# Substitutions in an antibody Fv against a glutaredoxin domain-containing protein

Target, a glutaredoxin domain-containing protein from Negativicutes (possibly a single domain of it): MKKITVLYMDGCPYCRNAARAMDELEKAYSAYEAVPVEWIEETREGEKAQAFAKEYYYVPSMFVDGAKLYEAKPGESYEECKRCVEAVFQAAVD

Starting Fv: VH: QVQLQESGPGLVKPSETLSLTCTVSGFPVSKLVLHWVRQAPGKGLEWLGVIMTSGETYYNTPFTSRLTISVDTSKNQFSLKLSSVTAADTAVYYCARLELFSLAHWGQGTLVTVSS VL: EIVLTQSPDFQSVTPKEKVTITCRASQSVSIFLHWYQQKPDQSPKLLIKHATKLESGIPSRFSGSGSGTDFTLTINSLEAEDAATYYCQQNLTFYATFGQGTKLEIK

Folding the sequences together gives this model.
């Protein structure tokens, strides 16, 4: 199983949606709960975030093995977020 | 390691303005989300407000007319001003910063007494 | 405003026993419920974030459960150093509130 890296900001509502979605999915599927997740706050942890900086614009953005698998877009619903986050978990467990 | 330290006057007279600072060490204030929380002697924690990295503020409803939270990037400090104080504003005042949606880091607190 | 009501207000406890503290929100706060420990003359200390996730450096005898409106903090074999006041706190949005607190004392 592979690590999920999440680029986020503490003041971001879409990032809160992603955290909620991850929690719901982890509670529903034990295989997802086992997946390691690293959260990088892009302004506070700029040096860590720099490795990803060319690959995303909006937060949250989620990476597995250096590939961006999800990036939030303005106006997305919680349901859209959760579908995308589940696809990230599926990629991490494969 | 980020460190937070509140400082203030200790004693404020009724009807005056209470002014506090939260000095941040080890990290730029422009990149932190900072909350103010207070605790009256023998009482529970009371949330006052937050300042976001954008500079946008959100205040607890009872305080919206009296409270100002601000940031000074040159001094690496957050500030709280509470106008028109009464004895009910006597409390220990804390600054605390947000990390992954929770208040993981708190200052030591500073007591402010409102008395004639 | 989202109101958090803790139970009990006060409990006298014996070391090594299991202690549970509840927090009820007046409306759903999803997972955005956090638990803090405060000892006399000290700042609050984060114990549990996102309802169930143990903060780094916190002993494993502490655990949290629940989501939505009903939350529980459990101390699973109380130690004397756990005598403190415990607060729940929500921040579903940018506005936060605290529960009224639960004081634990050692018998």

The site comprised target residues in helices (Cys15, Arg16, Ala19, Arg20, Asp23, Glu26, Lys27), strands (Tyr8, Trp39) and loops (Met9, Asp10, Gly11, Thr43, Arg44). The heavy chain mainly covered the strands and loops, while the light chain mostly faced the helical part.

Binder residues are labelled heavy or light and numbered sequentially along each chain; unlabelled residues belong to the target. Each mutant was built on the best design so far, called the reference, and compared with it. None of these binders was made or assayed, so all structures and outcomes are predictions.

## 1. Heavy L98Y

Predicted affinity decreased with heavy L98Y, in CDR-H3. The leucine had rested against target Asp10; tyrosine kept that contact and added a hydrogen bond to Arg16. However, heavy Leu100 lost its backbone hydrogen bonds to Tyr8 and Asp10, and heavy Phe101 came away from Tyr8. The larger ring may have gained its bond at the cost of displacing the loop.

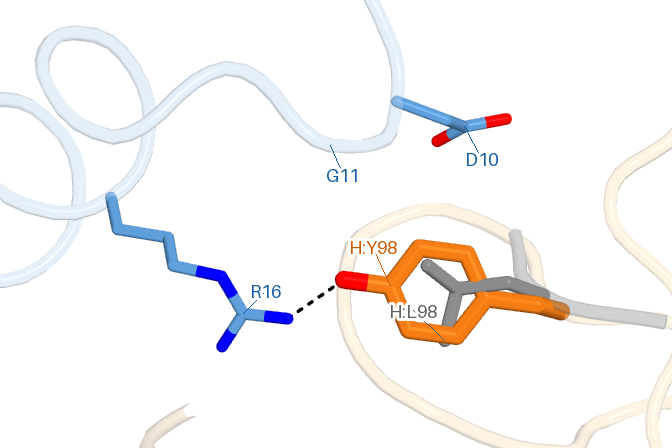
Heavy L98Y, with the old side chain in gray, the new one in orange, and target Asp10, Gly11 and Arg16 in blue. Throughout, dashed lines are the polar contacts of just the one model drawn; the text goes by what most predictions agree on, which may be fewer bonds.

## 2. Heavy L100F

Heavy L100F was predicted to be beneficial, and this mutant became the reference. Like leucine, the CDR-H3 phenylalanine lay against target Tyr8 and Trp39 and made a backbone hydrogen bond to Asp10. The backbone bond to Tyr8 disappeared, as did a salt bridge between light Lys53 and Glu26. A broad ring probably suited the aromatic patch well enough to outweigh those losses.

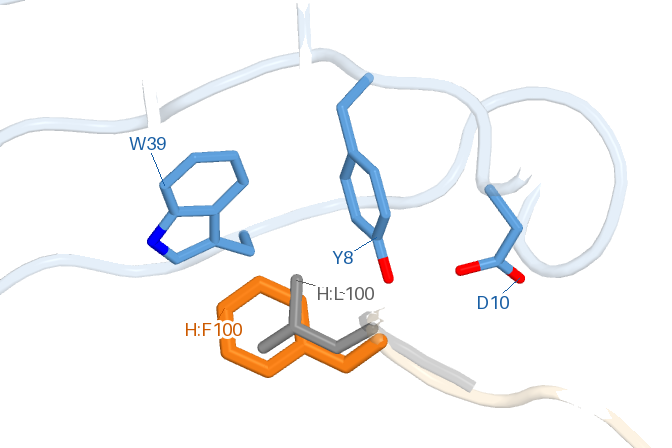
Heavy L100F beside target Tyr8, Asp10 and Trp39.

## 3. Heavy L98N

The heavy L98N mutant came out behind in the prediction. Where leucine had packed against target Asp10, asparagine only grazed it. The two side chains are similar in size, which suggests that the polar amide gave up useful nonpolar contact without finding a hydrogen-bond partner in return.

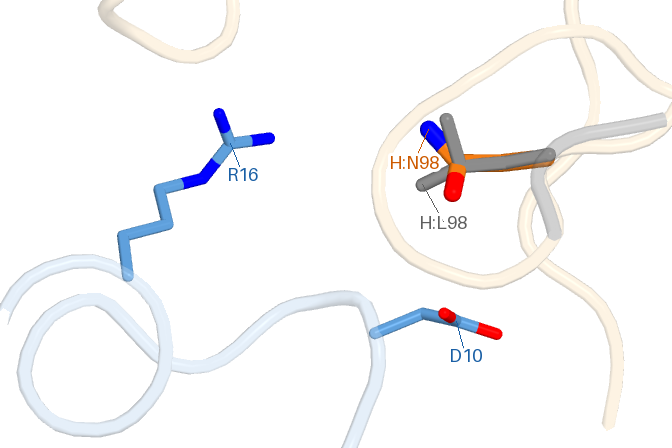
Heavy L98N with target Asp10 and Arg16.

## 4. Heavy L98V

Predicted binding was weaker with heavy L98V. Valine retained the contact with target Asp10, and heavy Glu99 gained packing against Arg44, so the contacts did not account for the decline. Valine is shorter than leucine and branches nearer the backbone, which may have fitted this loop less well.

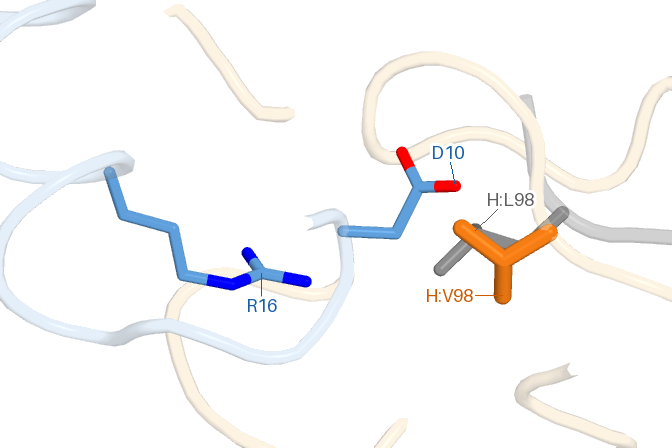
Heavy L98V shown with target Asp10 and Arg16.

## 5. Heavy E99D

Heavy E99D was predicted to be neutral and was not carried forward. Both acids formed a salt bridge from CDR-H3 to target Arg44. The shorter aspartate also brought its negative charge near Asp10, while heavy Phe101 gained a backbone hydrogen bond to that same residue. The repulsion and the new bond may have roughly cancelled.

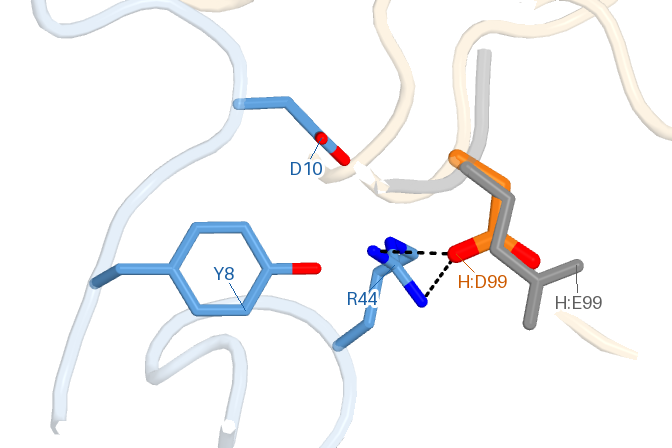
Heavy E99D among target Tyr8, Asp10 and Arg44.

## 6. Light I31F

In CDR-L1, light I31F lowered predicted affinity. Isoleucine touched target Asp23 in this reference, whereas phenylalanine spread across Ala19, Arg20 and Asp23. The wider contact did not explain the result, though a rigid ring may have been an awkward match for this largely charged helical surface.

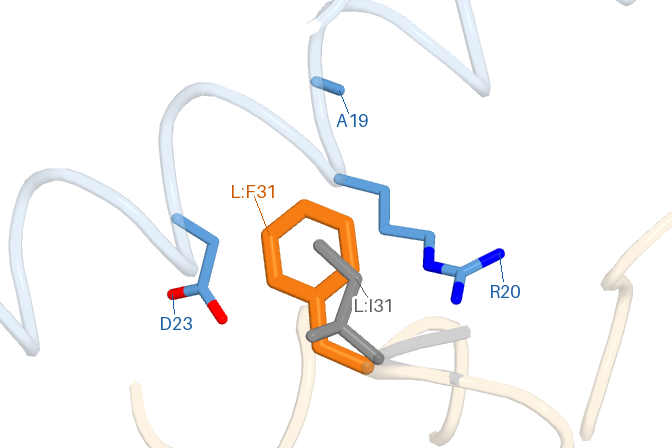
Light I31F alongside target Ala19, Arg20 and Asp23.

## 7. Heavy L98I

The heavy L98I substitution was predicted to be deleterious. Isoleucine still met target Asp10, heavy Glu99 picked up packing against Arg44, and heavy Phe100 recovered its backbone hydrogen bond to Tyr8. Nothing in those contacts pointed to a loss. Together with valine, the result suggested that leucine's shape mattered beyond its hydrophobicity.

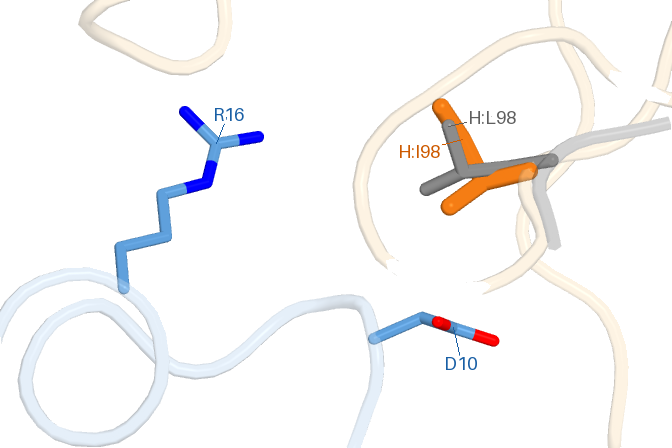
Heavy L98I near target Asp10 and Arg16.

## 8. Light F94N

Predicted affinity increased with light F94N, which joined heavy L100F in the reference. The CDR-L3 phenylalanine had lain against target Gly11 and Pro13, while asparagine only brushed Gly11 and Arg16. Elsewhere, backbone hydrogen bonds formed from heavy Phe100 to Tyr8 and from heavy Phe101 to Asp10, and light Phe32 took over the Ala19 contact from heavy Phe101. Replacing the ring with a mid-sized polar group may have let the neighbouring loops settle more favorably.

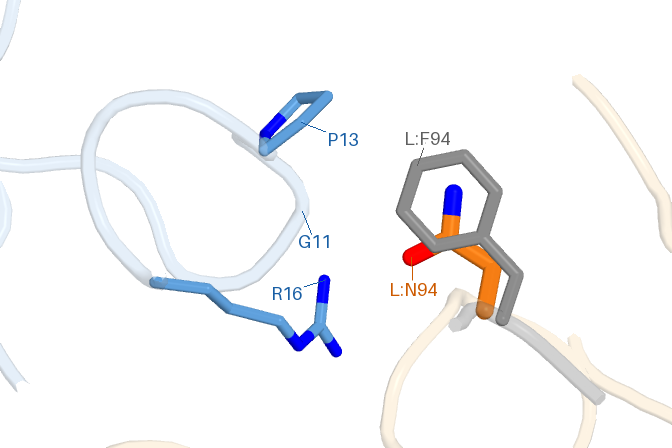
Light F94N with target Gly11, Pro13 and Arg16.

## 9. Light F32M

Light F32M, in CDR-L1, weakened predicted binding. Phenylalanine had covered target Arg16 and Ala19, but methionine reached only Arg16. Backbone hydrogen bonds were lost from heavy Phe100 to Tyr8, heavy Phe101 to Asp10 and light Thr93 to Arg16. New packing (heavy Met52 with Gly11, heavy Phe101 with Trp39) and a hydrogen bond from light Ser30 to Arg20 apparently did not compensate. The flat ring may have braced the interface better than a flexible chain.

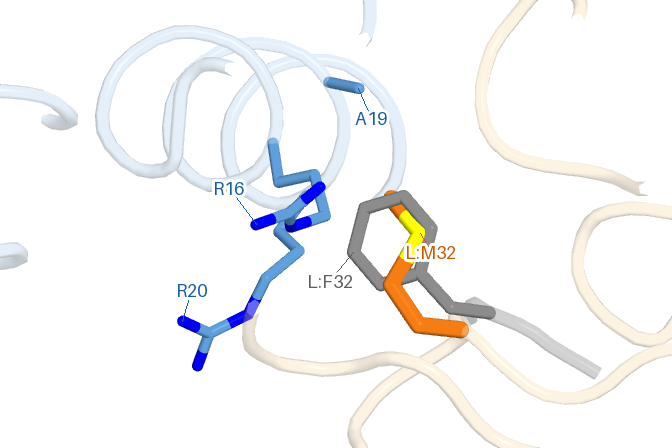
Light F32M beside target Arg16, Ala19 and Arg20.

## 10. Light F32R

With light F32R, the mutant came out far behind in the prediction. The complex could not be modelled reliably, leaving it unclear what replaced the phenylalanine's contacts with target Arg16 and Ala19. Losing the ring while adding a positive charge near Arg16 and Arg20 was a plausible cause.

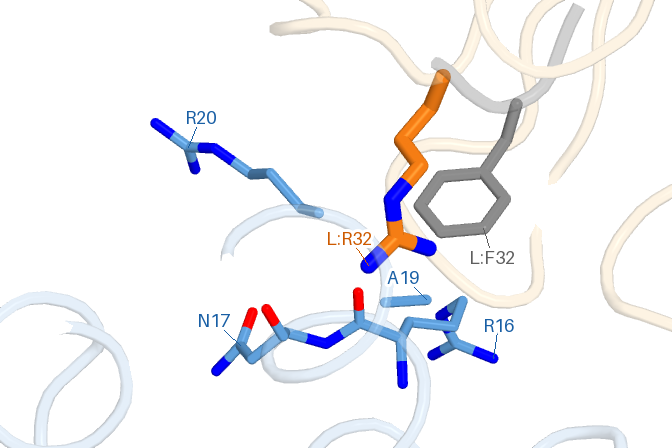
Light F32R with target Arg16, Asn17, Ala19 and Arg20.

## 11. Light S30W

Predicted affinity was essentially unchanged by light S30W, and the reference kept its serine. That CDR-L1 residue had scarcely reached target Arg20, whereas tryptophan lay against it. Meanwhile, heavy Phe101 lost its packing against Asp10. Any gain at the edge of the site may have been offset at its centre.

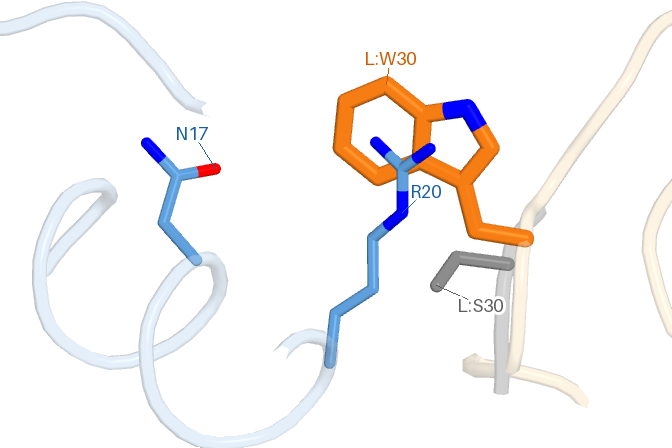
Light S30W near target Asn17 and Arg20.

## 12. Light N94S

Light N94S was predicted to be deleterious, so asparagine stayed. Its faint contacts with target Gly11 and Arg16 gave way to no consistent contact from serine. Backbone hydrogen bonds from heavy Phe100 to Tyr8 and light Thr93 to Arg16 disappeared, and Ala19 passed from light Phe32 back to heavy Phe101. This partial reversal of the earlier rearrangement suggested that asparagine offered more than reduced bulk.

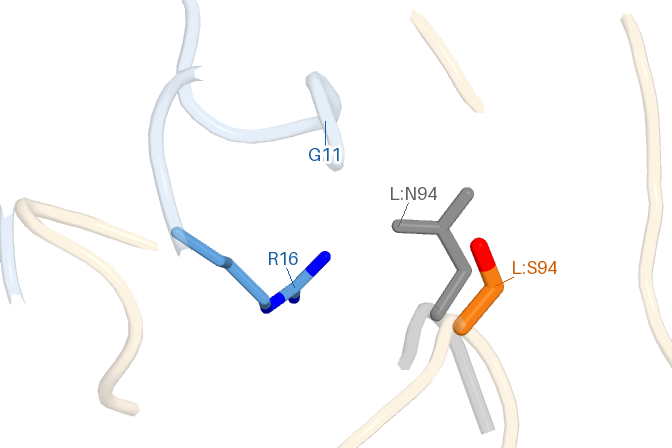
Light N94S shown with target Gly11 and Arg16.

## 13. Heavy K31E

The charge reversal heavy K31E, in CDR-H1, decreased predicted affinity. Glutamate leaned on target Thr43 as lysine had, and heavy Met52 gained contact with Gly11, leaving the decline unexplained. Although Arg44 was nearby, the new acid formed no salt bridge with it.

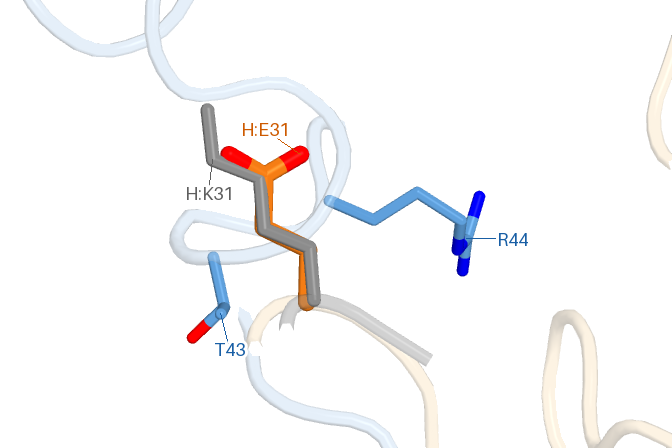
Heavy K31E beside target Thr43 and Arg44.

## 14. Light I31V

Predicted binding was much weaker with light I31V. In this reference isoleucine spanned target Arg20 and Asp23; valine held only Asp23, and light Ser30 packed against Arg20 instead. The penalty was large for the removal of one carbon. Since phenylalanine had also fallen behind, the position seemed to need a close match in both reach and shape.

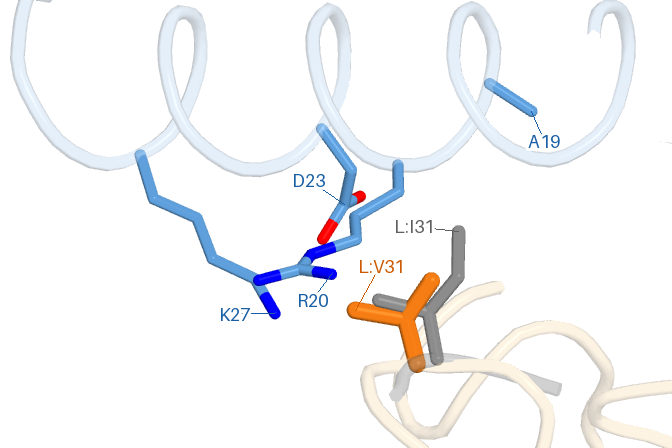
Light I31V alongside target Ala19, Arg20, Asp23 and Lys27.

## 15. Light L92E

Light L92E came out ahead in the prediction and was added to the reference. Leucine and glutamate both made a backbone hydrogen bond from CDR-L3 to target Arg16, and no other contact changed, so the contacts alone gave no explanation. A negative charge may have complemented Arg16 and Arg20 at a distance, although no salt bridge appeared.

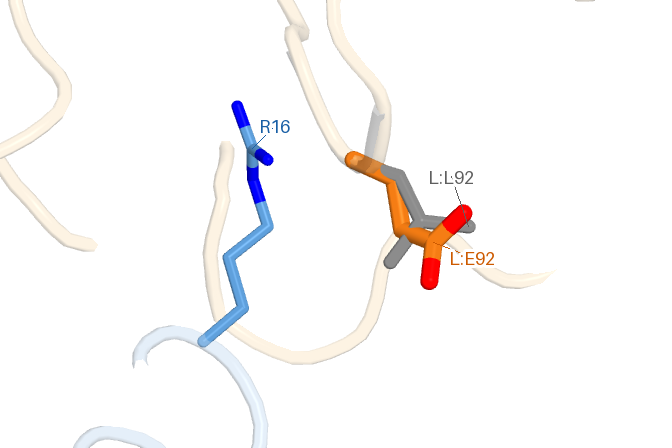
Light L92E with target Arg16.

## 16. Heavy L103I

The heavy L103I substitution was neutral in the prediction and was not retained. Neither side chain at this CDR-H3 position engaged the target consistently. Heavy Phe101 regained contact with Ala19, apparently to little effect.

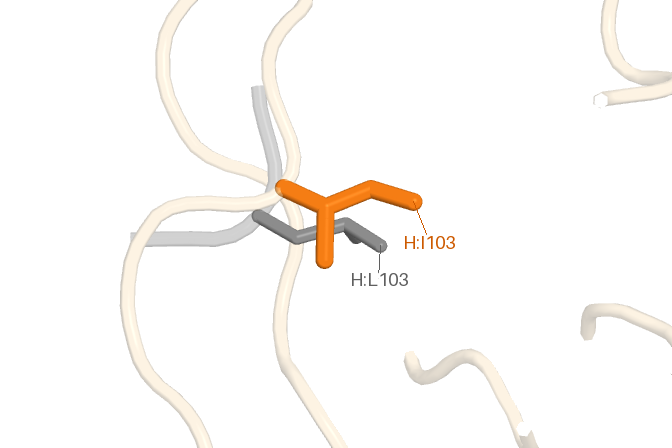
Heavy L103I, with no target residue close enough to be drawn.

## 17. Heavy L98D

Predicted affinity fell sharply with heavy L98D. Leucine's packing against target Asp10 was replaced by a close approach of negative charges. Heavy Phe101 lost its backbone hydrogen bond to Asp10, light Glu92 lost its own to Arg16, and light Ile31 left Arg20. Light Asn94 gained hydrogen bonds to Arg16 and the Gly11 backbone, but repulsion and lost packing probably dominated.

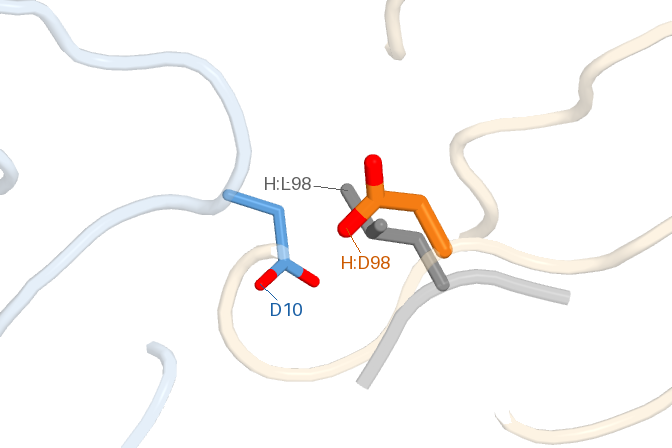
Heavy L98D next to target Asp10.

## The final design and what the predictions favor

The best design carried heavy L100F, light F94N and light L92E. Its predicted binding was far stronger than that of the starting Fv, and its interface was modelled with confidence.

Final Fv: VH: QVQLQESGPGLVKPSETLSLTCTVSGFPVSKLVLHWVRQAPGKGLEWLGVIMTSGETYYNTPFTSRLTISVDTSKNQFSLKLSSVTAADTAVYYCARLEFFSLAHWGQGTLVTVSS VL: EIVLTQSPDFQSVTPKEKVTITCRASQSVSIFLHWYQQKPDQSPKLLIKHATKLESGIPSRFSGSGSGTDFTLTINSLEAEDAATYYCQQNETNYATFGQGTKLEIK

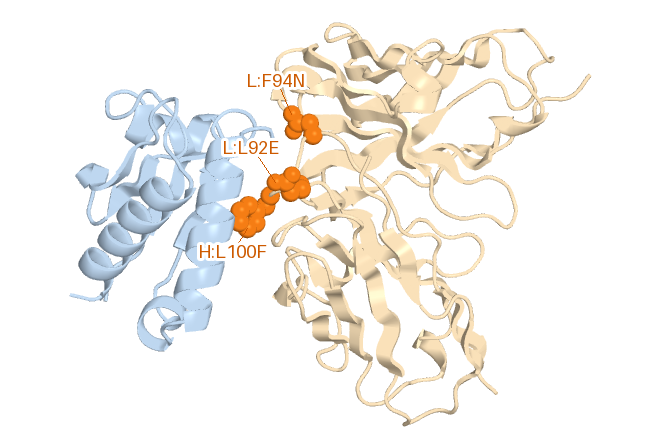
The whole final complex, with the target in pale blue, the binder in pale orange and the side chains that differ from the start as orange spheres.

At the centre of the site, the predictions favored an aromatic CDR-H3: heavy Phe100 against target Tyr8 and Trp39, and heavy Phe101, which was never varied, against Tyr8, Asp10, Cys15 and Arg16. Backbone hydrogen bonds to Tyr8 and Asp10 accompanied this packing. Beside Asp10, heavy position 98 did best with leucine; aromatic, polar and beta-branched replacements all fell behind, and an acid was especially costly. Near Thr43, heavy Lys31 was preferred to glutamate.

Along the target helix, the favored side chains were light Ile31 across Arg20 and Asp23 and the ring of light Phe32 over Arg16 and Ala19. CDR-L3 held Arg16 through backbone hydrogen bonds from light Asn91, Glu92 and Thr93. In that loop, glutamate was preferred to leucine at light position 92, and asparagine to either phenylalanine or serine at light position 94.

Extra contact from a larger ring was no dependable guide to predicted affinity. Above all, the predictions argued against placing an acid at heavy position 98, putting arginine in place of light Phe32, or shortening light Ile31.